Mutating a minibinder against an HTH arsR-type protein

The target is an HTH arsR-type domain-containing protein from Planctomycetaceae.

Target sequence: MEEKTDASARPIECAEKLKVLGEPIRFRLIEALQAGSMAVGDLAELLELPLMLVSHHLKVLLEYGFVQRQKEGRFVYYSLGDDVLRMNKLNLGCCELSFPASEDQRTKSGGEPL

Starting binder: PPLFEIEIVANSDGKEFTLISRNEFETDEEIEAYAEELVEGFRELLEILIPKGLEFVFTVTFRPDD

The predicted pose of the binder on its target:
Amino acid sequence: MEEKTDASARPIECAEKLKVLGEPIRFRLIEALQAGSMAVGDLAELLELPLMLVSHHLKVLLEYGFVQRQKEGRFVYYSLGDDVLRMNKLNLGCCELSFPASEDQRTKSGGEPL
Amino acid sequence: PPLFEIEIVANSDGKEFTLISRNEFETDEEIEAYAEELVEGFRELLEILIPKGLEFVFTVTFRPDD
Repeated sequence: MEEKTDASARPIECAEKLKVLGEPIRFRLIEALQAGSMAVGDLAELLELPLMLVSHHLKVLLEYGFVQRQKEGRFVYYSLGDDVLRMNKLNLGCCELSFPASEDQRTKSGGEPL
Repeated sequence: PPLFEIEIVANSDGKEFTLISRNEFETDEEIEAYAEELVEGFRELLEILIPKGLEFVFTVTFRPDD
């Protein structure tokens, strides 16, 4: 019976969130929102993608808790959720991802190549 | 249920990425299944962050948080 496991228990929530970020358009949206809140139309112009496609991906990010949505008059704005991305860390709640710091930017201002 | 910390370190050509997750598990099979799903999702994200063709070596560590 394939339907036996449609219970609400989800032990792999973190893995699903990683896969949500593992989509190039959604990752570009996260990067763009690091600078602050943006309207859906402005995000579509920035990424040079159709409005409906950008809106779709933002809804997925919203569903998984990566972004927040705020309606002001006619415009819908999106921003990163609190504590989602800080410096070299990505906080998914259920797990935390750390990236390497860019040593080239810190140690290469006047140093040797590489 | 006991709390376990799973640490996954991905290394490729001098770059190191670390994923840490804490969750409650009752059996070793649950821990292993969860770790496999984490590695799969982690790899998909890393493929966006790193140029194609690079391979990652994954090291998985399990620690009881007790």

All structures and binding outcomes here are computed predictions, not laboratory measurements.

1. What happens if the starting binder, the first template, takes glutamate 16 to asparagine, arginine 22 to tyrosine and leucine 45 to lysine? Strand residues Glu16 and Arg22 only graze the target, while helical Leu45 packs against target Leu21 and Phe27. Prediction: The modelled interface deteriorates sharply, and no reliable binding pose emerges. A charge in that hydrophobic contact is a plausible cause, though the mutations are not tested separately.

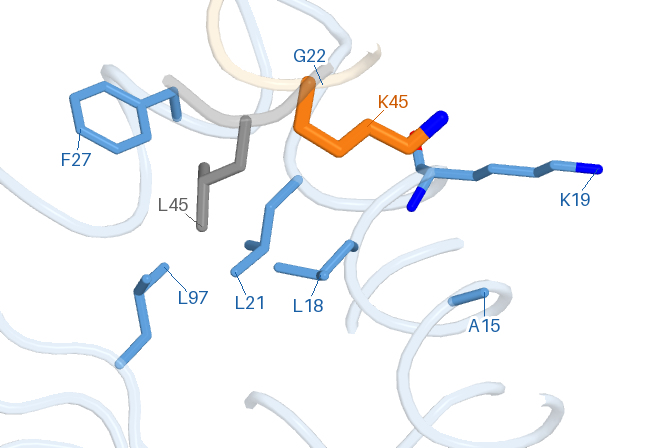
Leucine 45 to lysine near target Leu21 and Phe27, with the old side chain gray, the new one orange and target residues blue. Only one of the repeated predictions is pictured each time, with dashes for its possible hydrogen bonds; a bond that most other predictions lack is treated as absent in the text.

2. How does the binder's helix respond to valine 39 to methionine, leucine 46 to methionine and isoleucine 48 to valine? Only Ile48 has steady contacts, with target Gly22, Glu23, Pro24 and Phe27. Prediction: The candidate scores about level with the template, which stays. Val48 keeps all but Glu23, so a smaller side chain seems sufficient.

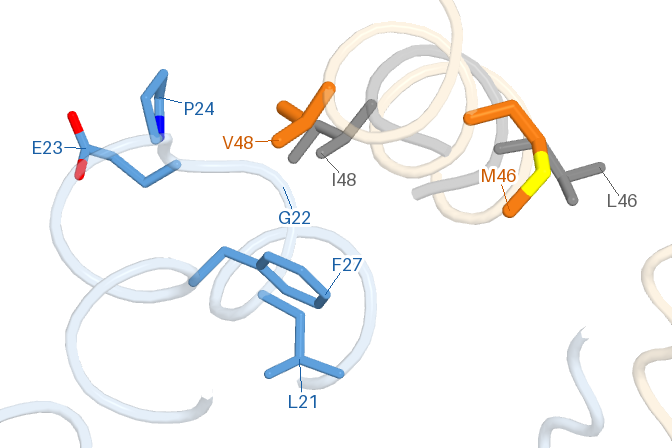
Isoleucine 48 to valine and leucine 46 to methionine, with target Gly22, Pro24 and Phe27.

3. What about isoleucine 20 to threonine, tyrosine 34 to arginine and glutamate 40 to methionine? Ile20 forms a backbone hydrogen bond with target Glu96. In the helix, Tyr34 rests on target Pro11 and Ile12, and Glu40 makes a salt bridge with target Lys19. Prediction: This is a poorer predicted binder. Thr20 keeps the backbone bond, but Arg34 only brushes Pro11 and Met40 has no steady contact. Lost ring packing and lost charge pairing may both matter.

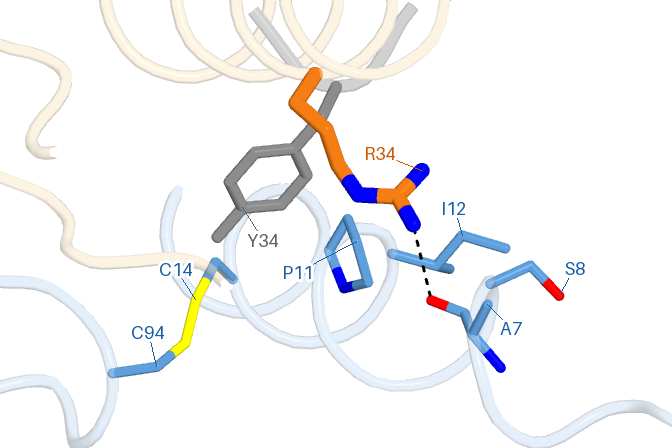
Tyrosine 34 to arginine, near target Pro11 and Ile12.

4. What if isoleucine 48 to valine is paired with glutamate 5 to arginine? Ile48 covers target Gly22 to Pro24 and Phe27, while Glu5, in the first strand, has no steady target contact. Prediction: Predicted affinity increases, and this becomes the template. Val48 again gives up Glu23, and Arg5 makes no lasting contact, so the contacts do not explain the gain.

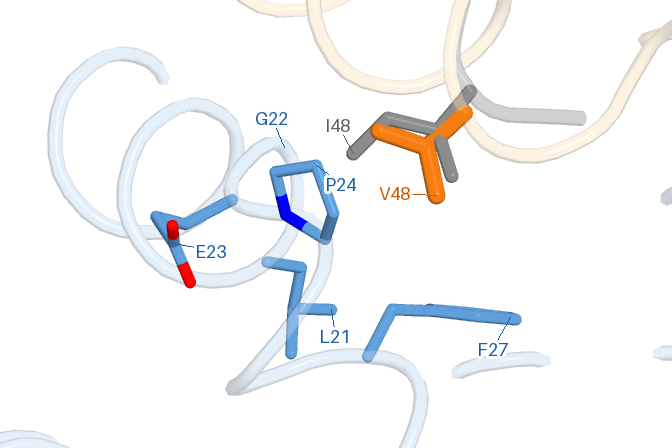
Isoleucine 48 to valine, beside target Gly22, Pro24 and Phe27.

5. How do glycine 41 to isoleucine and glutamate 44 to tyrosine fare in the helix? Gly41 lightly touches target Ala15, Leu18 and Lys19, and Glu44 lies against that lysine. Prediction: The pair is expected to hurt. Ile41 packs on Ala15 and Leu18, and Tyr44 only skims Lys19. The binder shifts, gaining a contact with target Pro11 but losing others with Cys14, Phe27 and Leu97. The added bulk may wedge the surfaces apart.

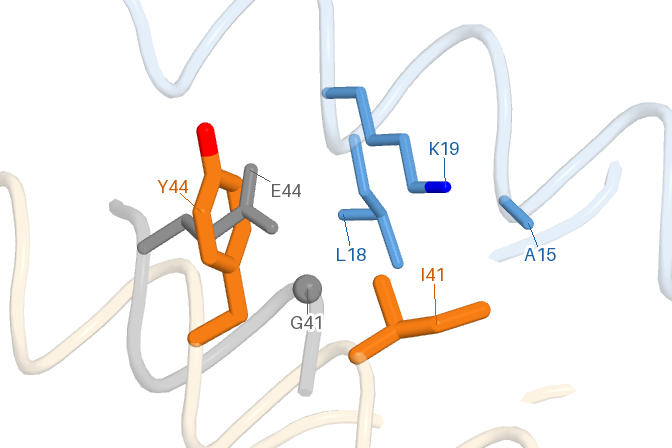
Glycine 41 to isoleucine and glutamate 44 to tyrosine, with target Ala15, Leu18 and Lys19.

6. What follows from lysine 15 to glutamate and threonine 18 to isoleucine, both in the second strand? Lys15 leans on target Pro100, and Thr18 bonds backbone to backbone with target Ser98. Prediction: Predicted affinity is essentially unchanged, and the template stays. Glu15 only grazes Pro100, while Tyr34 gains contact with target Pro11. Ile18 keeps the backbone bond, which needs no particular side chain.

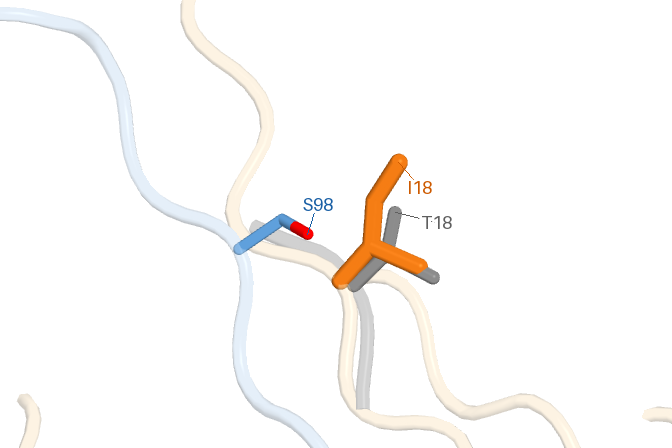
Threonine 18 to isoleucine, next to target Ser98.

7. What is the effect of leucine 19 to lysine with leucine 38 to phenylalanine? From the strand, Leu19 contacts target Leu18, Cys95 and Leu97; from the helix, Leu38 contacts target Cys14 and Ala15. Prediction: The candidate scores far below the template and has no dependable pose. Lys19 would bring a charge into the binder's nonpolar contact area, and Phe38 may crowd the target helix. Either could be responsible.

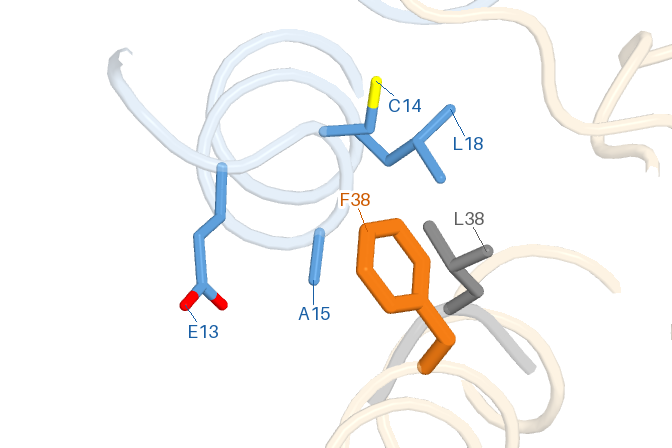
Leucine 38 to phenylalanine, laid onto the template's pose near target Cys14 and Ala15.

8. What do glycine 41 to alanine and valine 48 to phenylalanine do? Gly41 skims target Ala15, Leu18 and Lys19, and Val48 sits on target Gly22, Pro24 and Phe27. Prediction: The modelled interface holds about steady, so neither is kept. Ala41 packs against Ala15 and Leu18, and Phe48 adds Glu23, but binder Glu44 loses target Lys19 and binder Leu45 loses Phe27. Gains and losses may cancel.

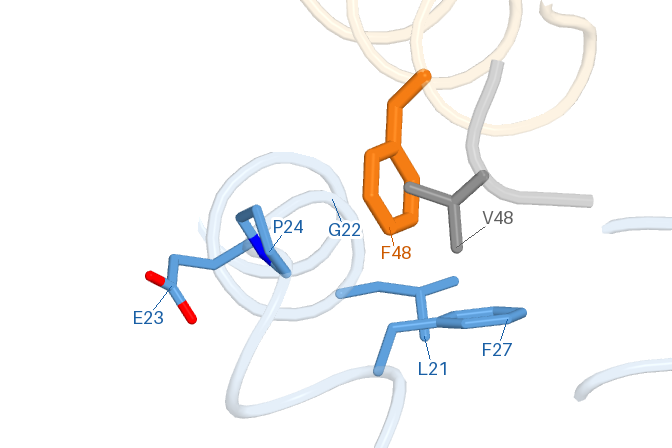
Valine 48 to phenylalanine, with target Gly22, Glu23, Pro24 and Phe27.

9. How does the template take lysine 15 to asparagine, phenylalanine 42 to tyrosine and leucine 49 to tyrosine? These residues touch target Pro100, Leu97 and Phe27, respectively. Prediction: Predicted affinity decreases steeply. Asn15 loses Pro100, yet Tyr42 keeps Leu97, Tyr49 touches both Phe27 and Phe99, and binder Arg22 gains a backbone bond to target Cys94. The contacts explain little, although the tyrosine hydroxyls may be costly to bury in nonpolar surroundings.

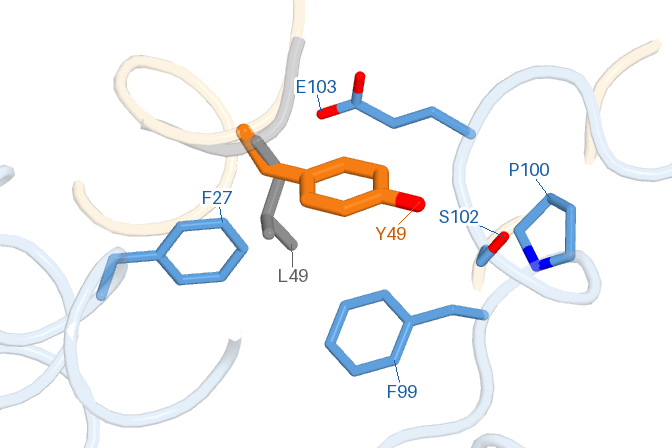
Leucine 49 to tyrosine, near target Phe27 and Phe99.

10. What comes of isoleucine 20 to leucine, serine 21 to glutamate and glutamate 44 to asparagine? Ile20 pairs with the backbone of target Glu96, Ser21 hydrogen-bonds to the backbone of target Cys94 and touches Cys95, and Glu44 meets target Lys19. Prediction: The result is a much poorer predicted binder. Leu20 keeps its bond, and Asn44 only brushes target Lys19 and Gly22. Glu21 presses against target Cys14, Cys94 and Cys95 without the serine's hydrogen bond, probably an awkward place for a larger, charged group.

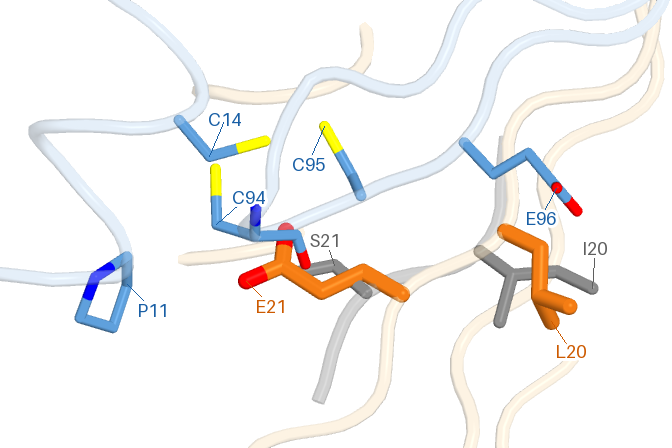
Serine 21 to glutamate and isoleucine 20 to leucine, with target Cys14, Cys94, Cys95 and Glu96.

11. Where do threonine 18 to isoleucine, phenylalanine 42 to leucine and phenylalanine 62 to isoleucine lead? Thr18 bonds to the backbone of target Ser98, Phe42 packs on target Leu97, and Phe62, in the third strand, has no steady target contact. Prediction: The modelled interface improves, and all three enter the template. The contacts stay the same and offer no explanation. Leu42 may fit more comfortably, or Ile18 may favor the strand shape, but neither is isolated.

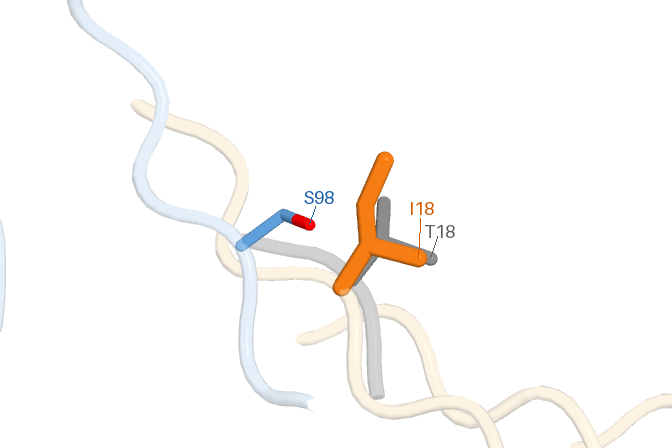
Threonine 18 to isoleucine, alongside target Ser98.

12. What about leucine 19 to glutamate with leucine 42 to valine? Both leucines touch target Leu97, and Leu19 also reaches target Cys95. Prediction: These mutations are expected to hurt badly, and no credible pose is found. Both candidates with a charge at binder position 19 end this way, suggesting that it needs a hydrophobic residue, though each carries a second mutation.

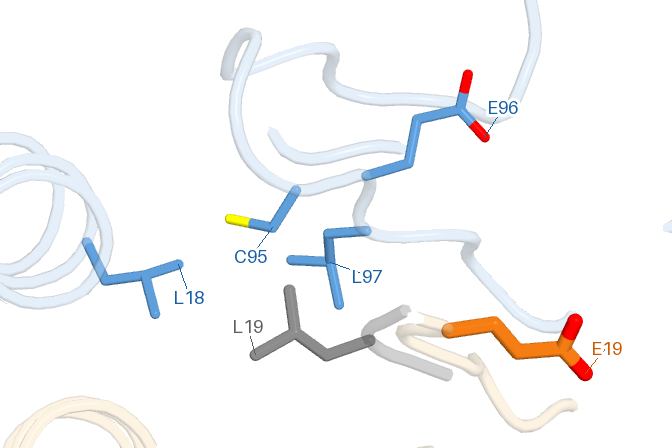
Leucine 19 to glutamate, laid onto the template's pose near target Leu18, Cys95 and Leu97.

13. How does the binder's strand respond to phenylalanine 17 to isoleucine and isoleucine 20 to tyrosine? Phe17 lies against target Phe99 and Pro100, and Ile20 bonds to the backbone of target Glu96. Prediction: The candidate scores below the template. Tyr20 keeps the bond, but Ile17 trades Pro100 for Leu97, while binder Leu42 and Leu45 lose target Leu97 and Phe27, respectively. Removing the ring may disturb the surrounding packing.

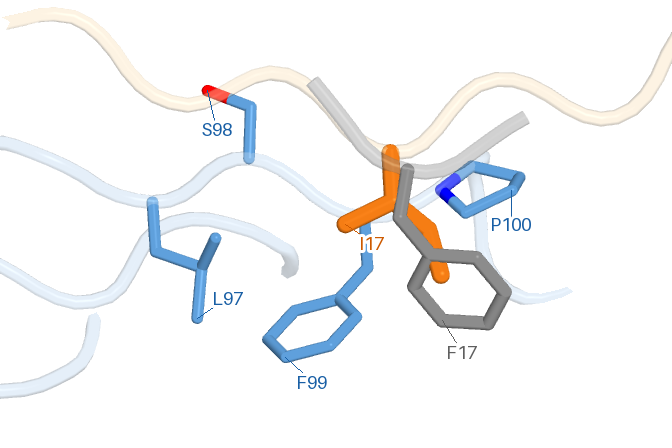
Phenylalanine 17 to isoleucine, with target Leu97, Phe99 and Pro100.

14. What if lysine 15 to glutamate comes with glutamate 44 to valine? Lys15 touches target Pro100, and Glu44 touches target Lys19. Prediction: This is a better predicted binder and becomes the template. Glu15 keeps Pro100, and Val44 packs against both Lys19 and Gly22. A compact nonpolar group may suit the lysine's hydrocarbon stem. Glu15 appeared in a neutral pair earlier, which hints at Val44, although the template has since changed.

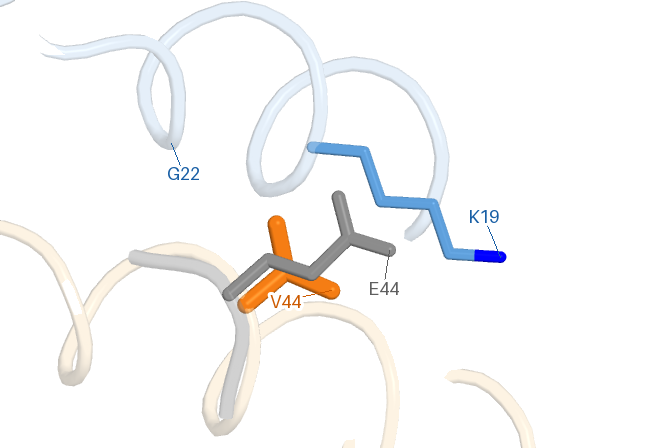
Glutamate 44 to valine, beside target Lys19 and Gly22.

15. What happens with phenylalanine 17 to methionine and glutamate 37 to lysine? Phe17 contacts target Phe99 and Pro100, while helical Glu37 lightly touches target Ala15 and Lys19. Prediction: The modelled interface deteriorates. Met17, like isoleucine before it, exchanges Pro100 for Leu97, again suggesting a preference for the ring. Lys37 grazes target Glu13 and Ala15 and may be repelled by target Lys19.

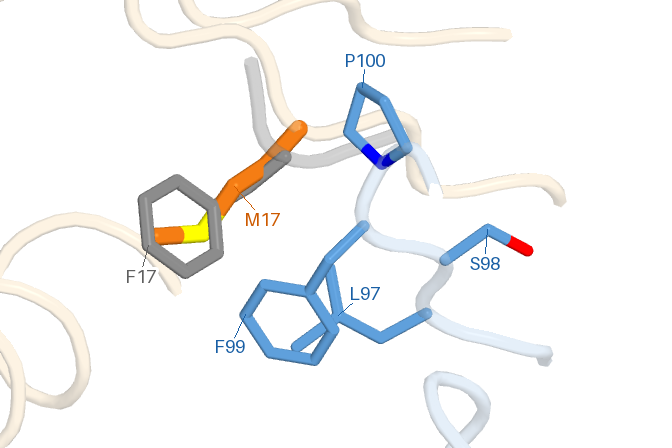
Phenylalanine 17 to methionine, with target Leu97, Phe99 and Pro100.

16. How do leucine 49 to methionine and aspartate 65 to leucine fare? Leu49 packs against target Phe27 and Phe99, while Asp65, in a loop, has no steady target contact. Prediction: The pair is expected to help and joins the template. Met49 keeps both rings, Leu65 makes no lasting contact, and binder Val48 loses a contact with target Glu23. Flexible methionine may settle well against the aromatics, but the contacts do not account for the gain.

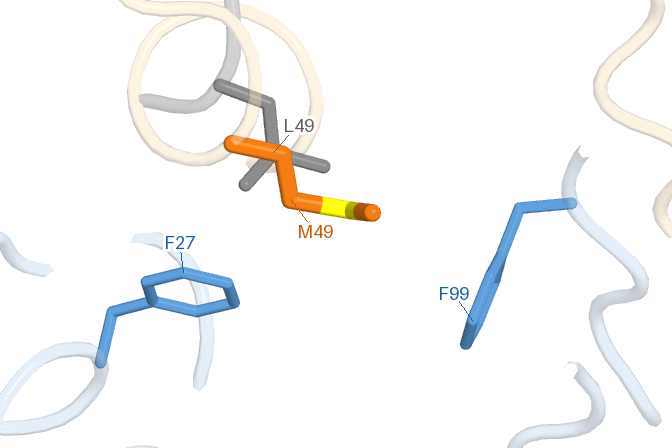
Leucine 49 to methionine, against target Phe27 and Phe99.

17. What follows from tyrosine 34 to glutamate and lysine 52 to arginine? Tyr34 rests on target Pro11, and loop residue Lys52 has no steady target contact. Prediction: Predicted affinity decreases, so the template stays. Glu34 touches target Ile12 instead, and Arg52 makes no lasting contact. Binder Arg22 gains hydrogen bonds to target Asn91 and Gly93, but binder Ser21 loses its bond to Cys94. As with arginine at 34, a charged side chain seems a poor substitute for the ring.

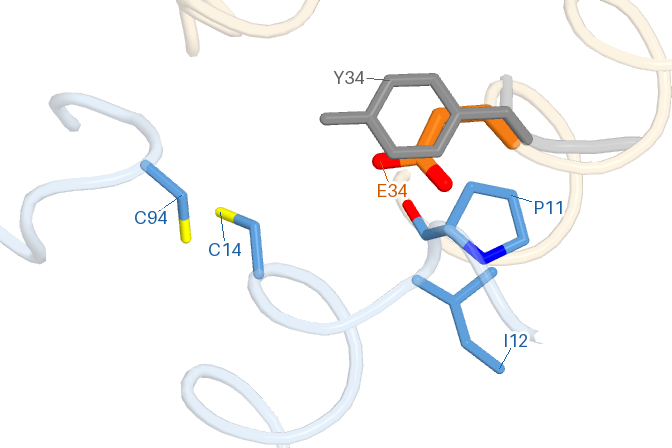
Tyrosine 34 to glutamate, near target Pro11 and Ile12.

The best design is candidate 16, which also carries the mutations of candidates 4, 11 and 14. It is a far better predicted binder than the starting design, with a confidently modelled interface.

Final binder: PPLFRIEIVANSDGEEFILISRNEFETDEEIEAYAEELVEGLRVLLEVMIPKGLEFVFTVTIRPLD

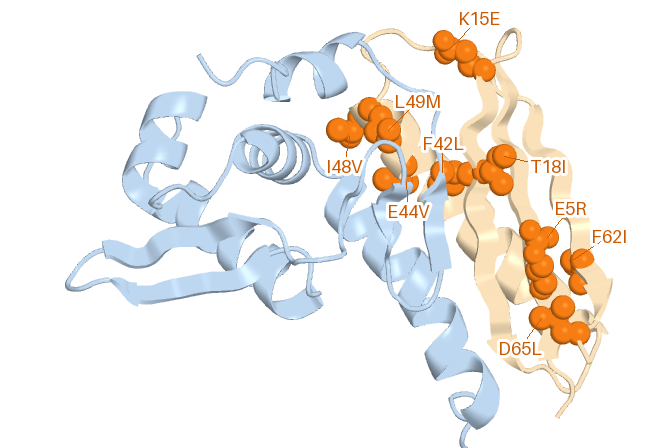
The final complex, with the target pale blue, the binder pale orange and side chains that differ from the start as orange spheres.

The predictions favor a binder that pairs one strand with the target's strand and lays a helix against the target's helices. In the strand, binder positions 18 and 20 make backbone bonds to target Ser98 and Glu96, with isoleucine at both. Around them, the preferred side chains are an aromatic ring at 17 for target Phe99 and Pro100, a leucine at 19 for target Leu18, Cys95 and Leu97, and a small hydrogen-bonding serine at 21 for target Cys94.

In the helix, the predictions favor tyrosine at 34 on target Pro11, glutamate at 37 near target Lys19, and a small residue at 41. Moderately sized nonpolar side chains supply the rest: Leu38 on target Cys14 and Ala15, Leu42 on target Leu97, Val44 on target Lys19 and Gly22, and Leu45, Val48 and Met49 around target Phe27. Because mutations come in groups, each preference is an inference, but the pattern argues against charges at binder positions 19, 21, 34 and 45, bulk at 41, and tyrosines at 42 and 49 together.